Substitutions in a minibinder against a GyrI-like domain-containing protein

The target is a GyrI-like domain-containing protein from unclassified Oceanotoga.

Target sequence: MNMSPKFVRLESFNVLGFRYFGKNENNEISDLWTKFHLEIKKYKEFINKDKIGLCSKANINGDFEYICGIILNEEEKIDLKNMVSKKVISNDYIVFKHVGKVEKLDKTYEEIKKWFINSKVNFDDDYDFEYYGKGYKNDEDDSVIYIYYPIKNEDVLD

Starting binder sequence: PTLEEIKEEIKQLPPELRKKVEEQVRRYKQFIDKVTLEELYELIKEYQAGKMDDKEFYQKFAKILRLSPRGAVYLQAHKNGLNQ

Co-folded model of the target and the binder:
């Protein structure tokens, strides 16, 4: 109800990081971020890069792909032996803003769901992502997370 | 409402609609929590009351299920991981 999402077009970019595929039944995604942070801090040039959590839709068996990593523009061709590089194509998005502690994130996602249900906008369900930029402060009251959903062009008219 | 109650209501849908709805439930069943069950049940009751056609019902049903995993998945990302 009080959400004011923005429509944004992004050029393609690359995500460099660690990949998980499965159901996340044993906190594997949390462990993935832990491993990623330990590895990425070895590279001074990447410490200040913005971070991303990229989640695919579940397949028919309920398995999904999750990639945690840093955002590189398309011109940044960087390969690290222990990491994957995933291209995200140019696309249009609706972007929601979360402000606050992680414990309030459930409420934010409930409101996003209500927003979509009450709108004519349909998202492309192939993937979505959380973006952790300059305003991300872990679990502080003023921490910012941006949540991106790719959308179909016809849905932009709303 | 329980998942079994939702499944029983789904069986009463027109056959082609039921088939599509059941596929969505199979895809996302591991993410269906109490809030999602309440949302689905309310939507089913609105459909049964004649407030929407099959197309609108399926679209909303699919949105509820497709969006439910996102909160649960992303919350897991923040447990211990992003703060380290």
């Amino acid at each position: 109800m009080n959400m004011s999402p923005k429509f944004v077009r992004l050029e393609s970019f690359n995500v460099l990081g660690f990949r998980y595929f499965g159901k996340n039944e044993n906190n594997e995604i949390s462990d993935l971020w832990t491993k990623f942070h330990l590895e990425i801090k070895k590279y001074k040039e990447f410490i200040n890069k913005d971070k991303i959590g990229l989640c695919s839709k579940a397949n028919i068996n309920g398995d999904f792909e999750y990639i945690c990593g840093i955002i590189l523009n398309e011109e940044e061709k960087i390969d690290l032996k222990n990491m994957v590089s995933k291209k995200v194509i140019s696309n249009d998005y609706i972007v929601f803003k979360h402000v606050g502690k992680v414990e309030k994130l459930d409420k934010t996602y409930e409101e996003i769901k209500k927003w979509f249900i009450n709108s004519k906008v349909n998202f492309d369900d192939d993937y979505d992502f959380e973006y952790y930029g300059k305003g991300y402060k872990n679990d502080e009251d003023d921490s910012v997370i941006y949540i991106y959903y790719p959308i179909k062009n016809e849905d932009v008219l709303d | 409402p329980t998942l079994e109650e939702i499944k029983e209501e789904i069986k009463q849908l027109p056959p082609e609609l039921r088939k599509k709805v059941e596929e969505q439930v199979r895809r996302y069943k591991q993410f269906i929590d109490k809030v999602t069950l309440e949302e689905l049940y309310e939507l089913i009751k609105e459909y049964q009351a004649g407030k929407m056609d099959d197309k609108e019902f399926y679209q909303k049903f699919a949105k509820i299920l497709r969006l439910s995993p996102r909160g649960a998945v992303y919350l897991q990302a923040h447990k211990n991981g992003l703060n380290q």

All structures and binding outcomes described here are computed predictions, and none comes from an experiment.

Mutant 1. The starting design is the first baseline. Val35Lys changes a residue in binder helix 3 that only grazes target Glu110. The substitution is predicted to be beneficial for binding. Lysine lies against Glu110 and forms a salt bridge, so its length and positive charge probably explain the gain. Lys35 joins the baseline.

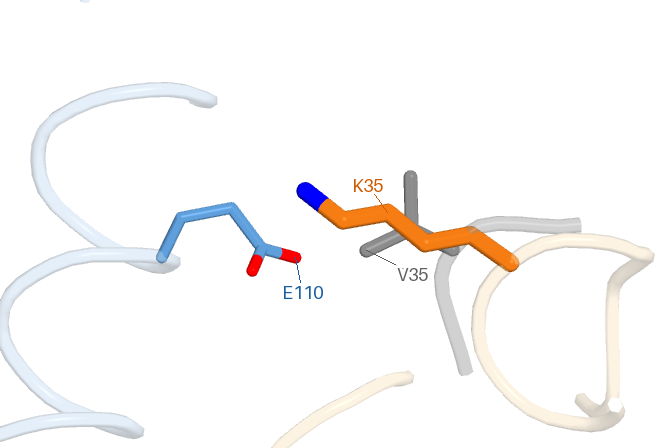
Val35Lys beside target Glu110, with the old side chain gray, the new one orange and the target residue blue. Only one of the repeated predictions is pictured each time, with dashes for its possible hydrogen bonds; some don't hold up in repeat predictions, and the text doesn't count them.

Mutant 2. Tyr74Lys replaces a tyrosine in binder helix 4 that nestles among target Cys55, Tyr66, Tyr109 and Glu130 and hydrogen-bonds to Asp128 and the Phe129 backbone. It weakens predicted affinity. Lysine still touches Tyr109 and Glu130 and makes a salt bridge with Asp128, but this apparently cannot repay the loss of the ring's broad packing and the hydrogen bonds. Tyr74 stays.

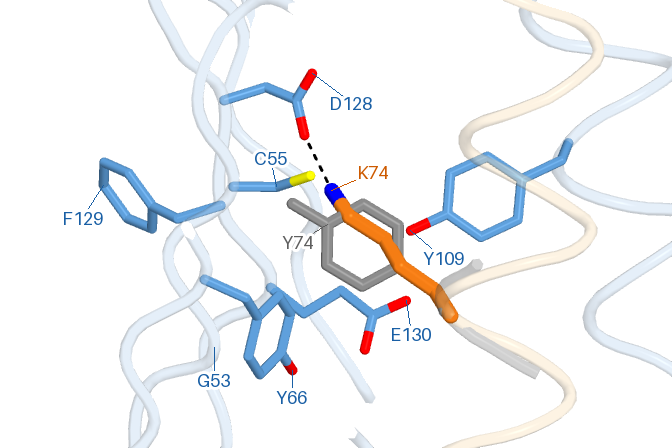
Tyr74Lys among target Cys55, Tyr66, Tyr109, Asp128, Phe129 and Glu130.

Mutant 3. Arg66Ile changes a residue in binder helix 4 that rests against target Phe123 and forms a salt bridge with target Asp125. The modelled complex is likely far tighter than the baseline's. Isoleucine touches both residues without the salt bridge. Elsewhere, binder Gln24 gains a hydrogen bond to Asp125, while binder His78 loses one to target Tyr136. A compact hydrophobic group may suit Phe123 better, though the contacts do not explain so large a gain. Ile66 is carried forward.

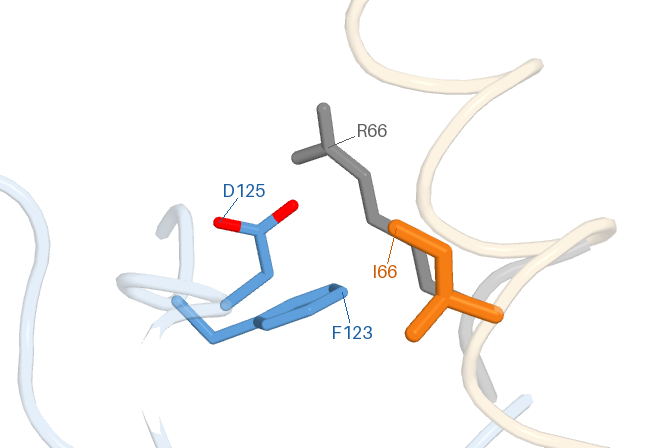
Arg66Ile beside target Phe123 and Asp125.

Mutant 4. Arg70Ser shortens a residue in binder helix 4 that hydrogen-bonds to the backbone of target Cys55 and forms a salt bridge with target Asp128. It greatly weakens predicted binding. Serine touches target Tyr109 and hydrogen-bonds to Asp128, but loses both Cys55 and the charge pairing. The site seems to need a long, positive side chain, and the baseline keeps Arg70.

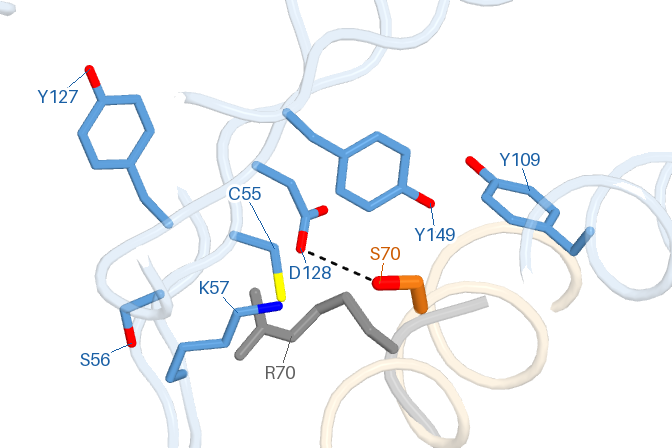
Arg70Ser with target Cys55, Tyr109 and Asp128.

Mutant 5. Val73Ile slightly enlarges a residue in binder helix 4 that leans on target Phe64. With this substitution, predicted affinity holds about level. Isoleucine meets the same ring, suggesting that the extra carbon fits but adds little. Val73 stays.

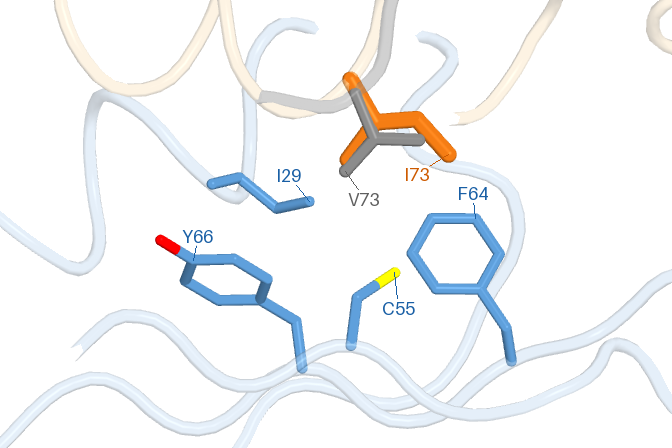
Val73Ile near target Ile29, Cys55, Phe64 and Tyr66.

Mutant 6. Gln30Asp places a negative charge in a binder loop, where glutamine lies against target Lys23. The model expects binding to stay about the same. The shorter aspartate only brushes Lys23 and makes no salt bridge, so a nearby opposite charge seems insufficient to help. The baseline keeps Gln30.

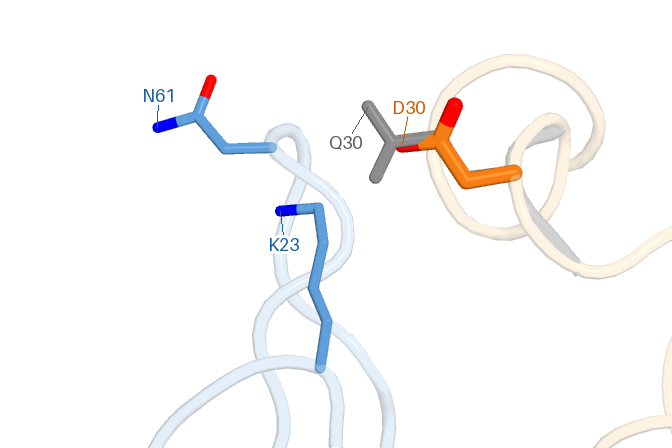
Gln30Asp near target Lys23 and Asn61.

Mutant 7. Asn80His replaces a residue in binder helix 4 that hydrogen-bonds to target Ser30. For predicted binding, the substitution is essentially neutral. Histidine loses the bond and makes only faint contact with Ser30. That bond is probably worth little, perhaps because water can take its place. Asn80 remains.

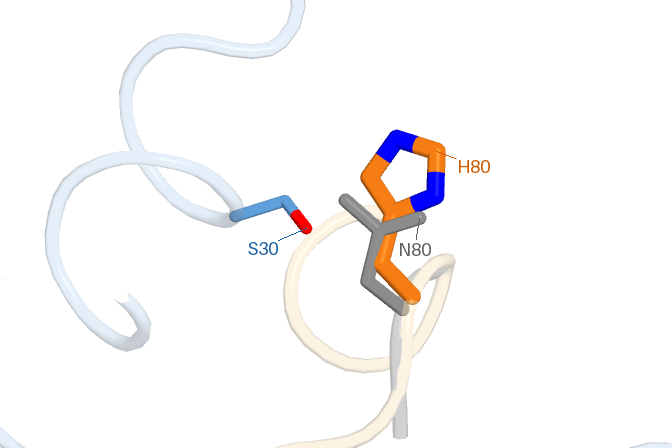
Asn80His beside target Ser30.

Mutant 8. Lys63Phe changes a residue in binder helix 4 that lies along target Phe116, Ile117 and Phe123 and hydrogen-bonds to target Asn122 and the backbones of Phe116, Ser119 and Val121. It weakens computed affinity. Phenylalanine keeps the hydrophobic neighbours but loses all those hydrogen bonds. The lysine's amino group probably matters as a donor to backbone oxygens, a role no phenyl ring can fill. Lys63 stays.

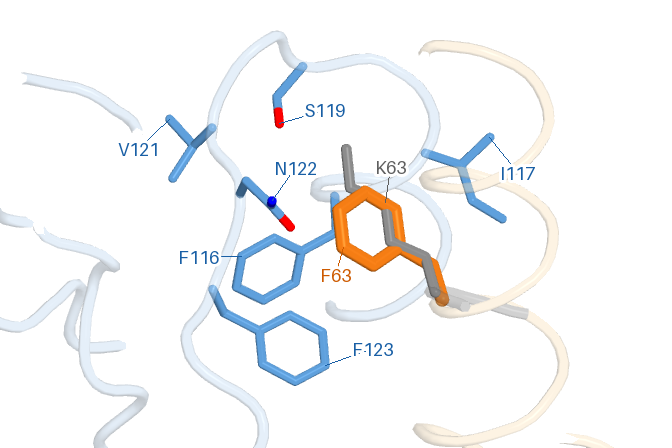
Lys63Phe with target Phe116, Ile117, Ser119, Val121, Asn122 and Phe123.

Mutant 9. Ile64Trp enlarges a residue in binder helix 4 that touches target Ile117. The predicted complex is likely looser than the baseline's. Tryptophan reaches target Lys113 as well as Ile117, but binder Gln24 loses its hydrogen bond to target Asp125, and binder Arg70 switches its backbone partner from target Cys55 to Asp125. The bulky ring may gain local contact at the expense of the wider fit. Ile64 is retained.

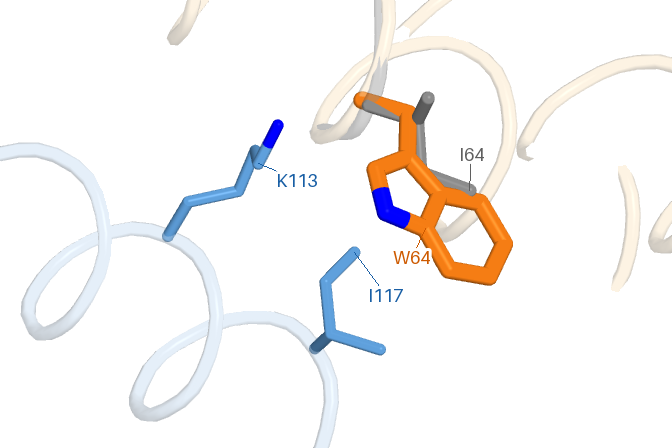
Ile64Trp beside target Lys113 and Ile117.

Mutant 10. Pro69Met replaces a proline in binder helix 4 that has no consistent contact with the target. It improves predicted binding. Methionine settles against target Cys55 and Phe64. Among other shifts, binder Tyr28 and Gln30 gain hydrogen bonds to the backbones of target Ala58 and Lys23, respectively. The likely benefit is that a flexible, nonpolar side chain covers hydrophobic surface beyond proline's reach. Met69 joins Lys35 and Ile66 in the baseline.

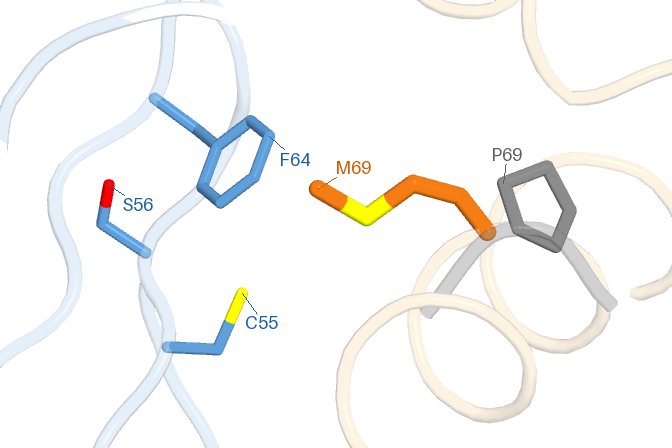
Pro69Met with target Cys55, Ser56 and Phe64.

Mutant 11. Arg70His changes the binder arginine that now touches target Cys55, hydrogen-bonds to the target's Asp125 backbone and forms a salt bridge with Asp128. As a result, predicted affinity decreases. Histidine still touches Cys55 and hydrogen-bonds to Asp128 and the target's Ser56 backbone. Being mostly uncharged, however, it lacks the salt bridge, as serine does, which points to charge as the missing feature. Arg70 stays.

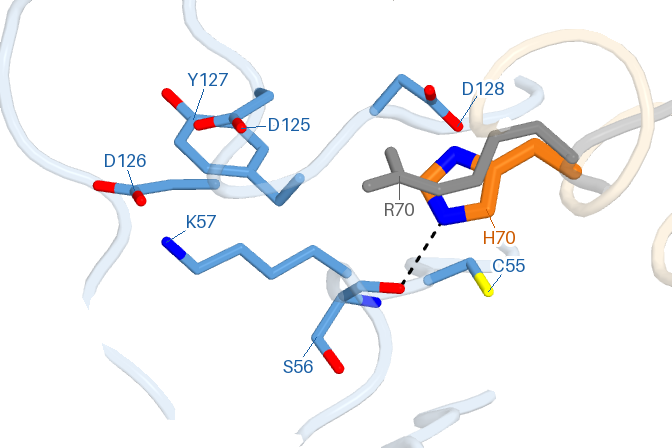
Arg70His with target Cys55, Ser56, Asp125 and Asp128.

Mutant 12. Tyr74Ile removes the binder ring that sits among target Tyr66, Tyr109 and Glu130, along with the tyrosine's hydrogen bonds to target Cys55, Asp128 and Phe129. The model expects binding to fall sharply. Isoleucine touches target Leu105, Tyr109 and Glu130 but makes no polar bonds to the target. Since lysine also falls short, the site probably needs aromatic shape and a hydroxyl together. The baseline keeps Tyr74.

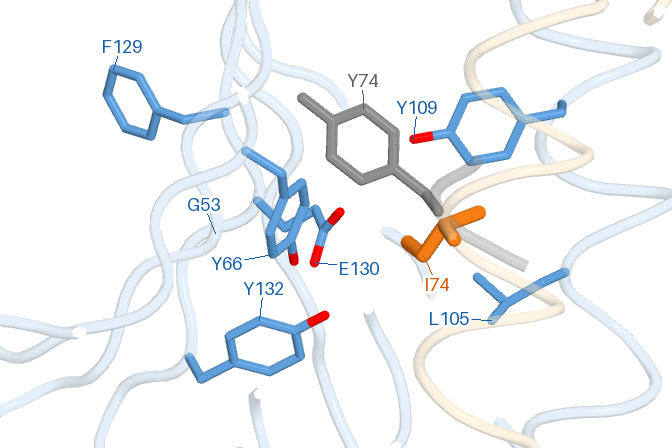
Tyr74Ile among target Tyr66, Leu105, Tyr109, Phe129 and Glu130.

Mutant 13. Arg70Ser returns on the baseline containing Met69, again replacing the binder's partner for target Cys55 and Asp128. The substitution is predicted to be detrimental to binding. Serine makes only a hydrogen bond to Asp128. The penalty is milder than in mutant 4, but again suggests that a neutral hydrogen bond cannot replace this salt bridge. Arg70 remains.

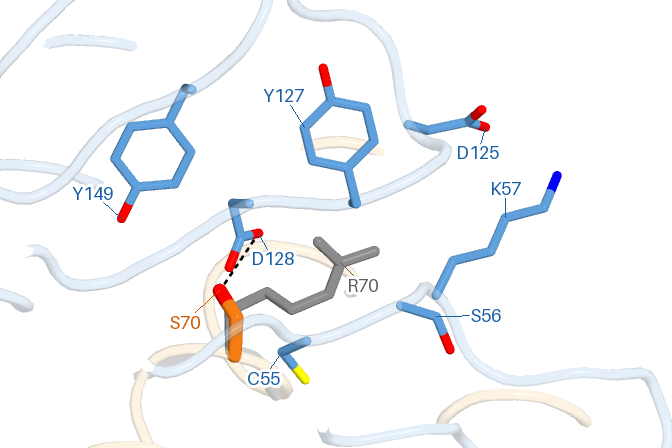
Arg70Ser with target Cys55, Asp125 and Asp128.

Mutant 14. Asn83Ser shortens a loop residue near the binder's C-terminus that just skims target His37 and Asn138. It leaves predicted affinity about as it is. Serine keeps a glancing contact with His37, and neither side chain seems engaged enough to matter. Asn83 stays.

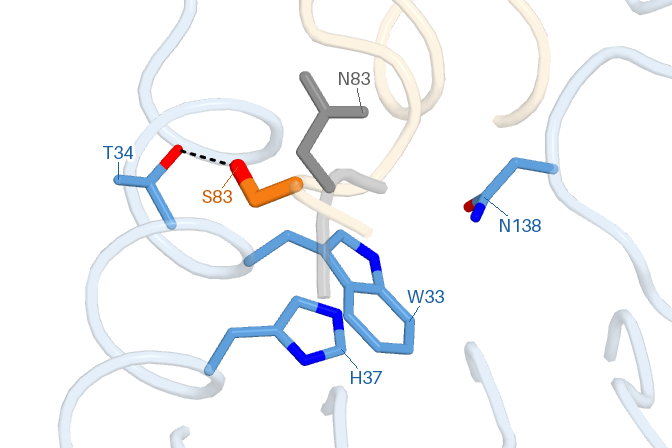
Asn83Ser near target Trp33, Thr34, His37 and Asn138.

Mutant 15. Leu67Asp puts an acid into binder helix 4, where leucine is tucked among target Lys113, Phe116, Phe123 and Tyr149. The computed complex is likely far looser than the baseline's. The mutant cannot be placed reliably on the target, so its contacts are unknown. A plausible reason is the cost of stripping water from a charged group among aromatic rings, even with Lys113 nearby. Leu67 is retained.

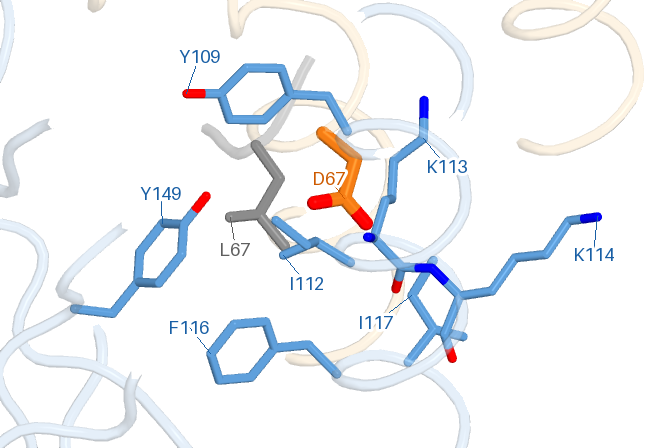
Leu67Asp, overlaid on the baseline's pose, with target Lys113, Phe116, Ile117 and Tyr149.

Mutant 16. Leu82Phe changes a binder loop residue that rests against target Trp33, Tyr132 and Tyr136 and hydrogen-bonds through its backbone to target His37. It has no clear effect on predicted binding. Phenylalanine gives up those contacts and only grazes target Asn138. Meanwhile, binder Lys60 reaches target Ile117, and binder Asn80 gains a hydrogen bond to target Asp31. These gains may offset the loss, or the loop may contribute little. Leu82 stays.

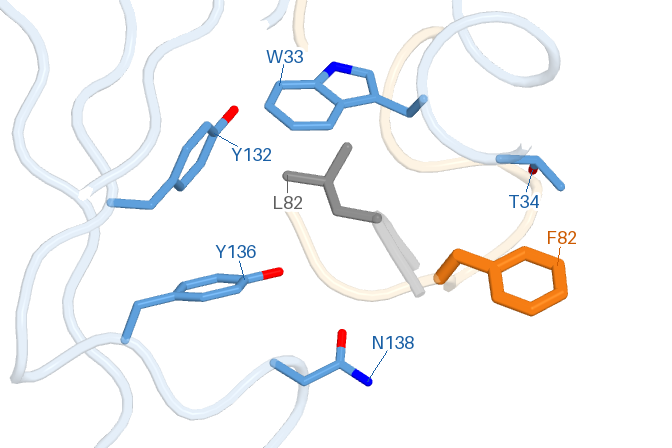
Leu82Phe near target Trp33, Tyr132, Tyr136 and Asn138.

The best design overall carries Val35Lys, Arg66Ile and Pro69Met. It is predicted to bind far better than the starting design, and its interface is modelled with confidence.

Final binder sequence: PTLEEIKEEIKQLPPELRKKVEEQVRRYKQFIDKKTLEELYELIKEYQAGKMDDKEFYQKFAKILILSMRGAVYLQAHKNGLNQ

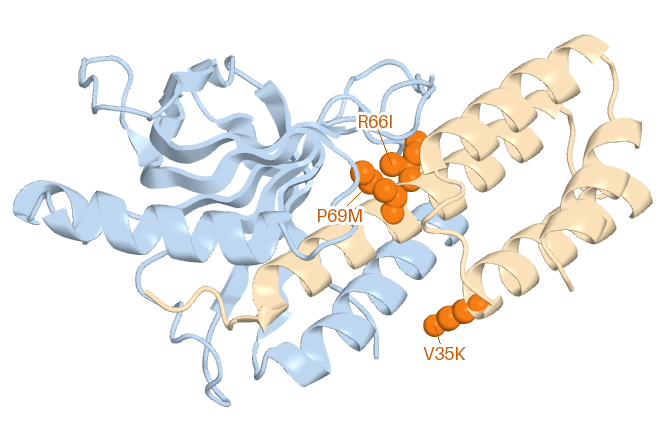
The final complex, with the target pale blue, the binder pale orange and the substituted side chains Lys35, Ile66 and Met69 as orange spheres.

The predictions favor an interface carried mainly by binder helix 4. Its polar anchors are Arg70, whose charge pairs with target Asp128; Tyr74, which combines ring packing with hydrogen bonds around that same aspartate; and Lys63, which donates hydrogen bonds to the target backbone at Phe116 and Val121.

Around these anchors, they favor medium-sized nonpolar side chains on the binder: Leu67 among target Phe116, Phe123 and Tyr149, Ile66 beside target Phe123, Ile64 against target Ile117, and Met69 over target Cys55 and Phe64. In binder helix 3, they favor a lysine at position 35 that reaches target Glu110. The substitutions tried at binder positions 30, 73, 80, 82 and 83 make little predicted difference.

On the binder, the predictions argue against an acid at position 67, a bulky ring at 63 or 64, a shorter uncharged residue at 70, and loss of the tyrosine at 74. They also suggest judging each salt bridge in its setting: the one from Arg70 appears important, while the one from Arg66 is better given up for isoleucine.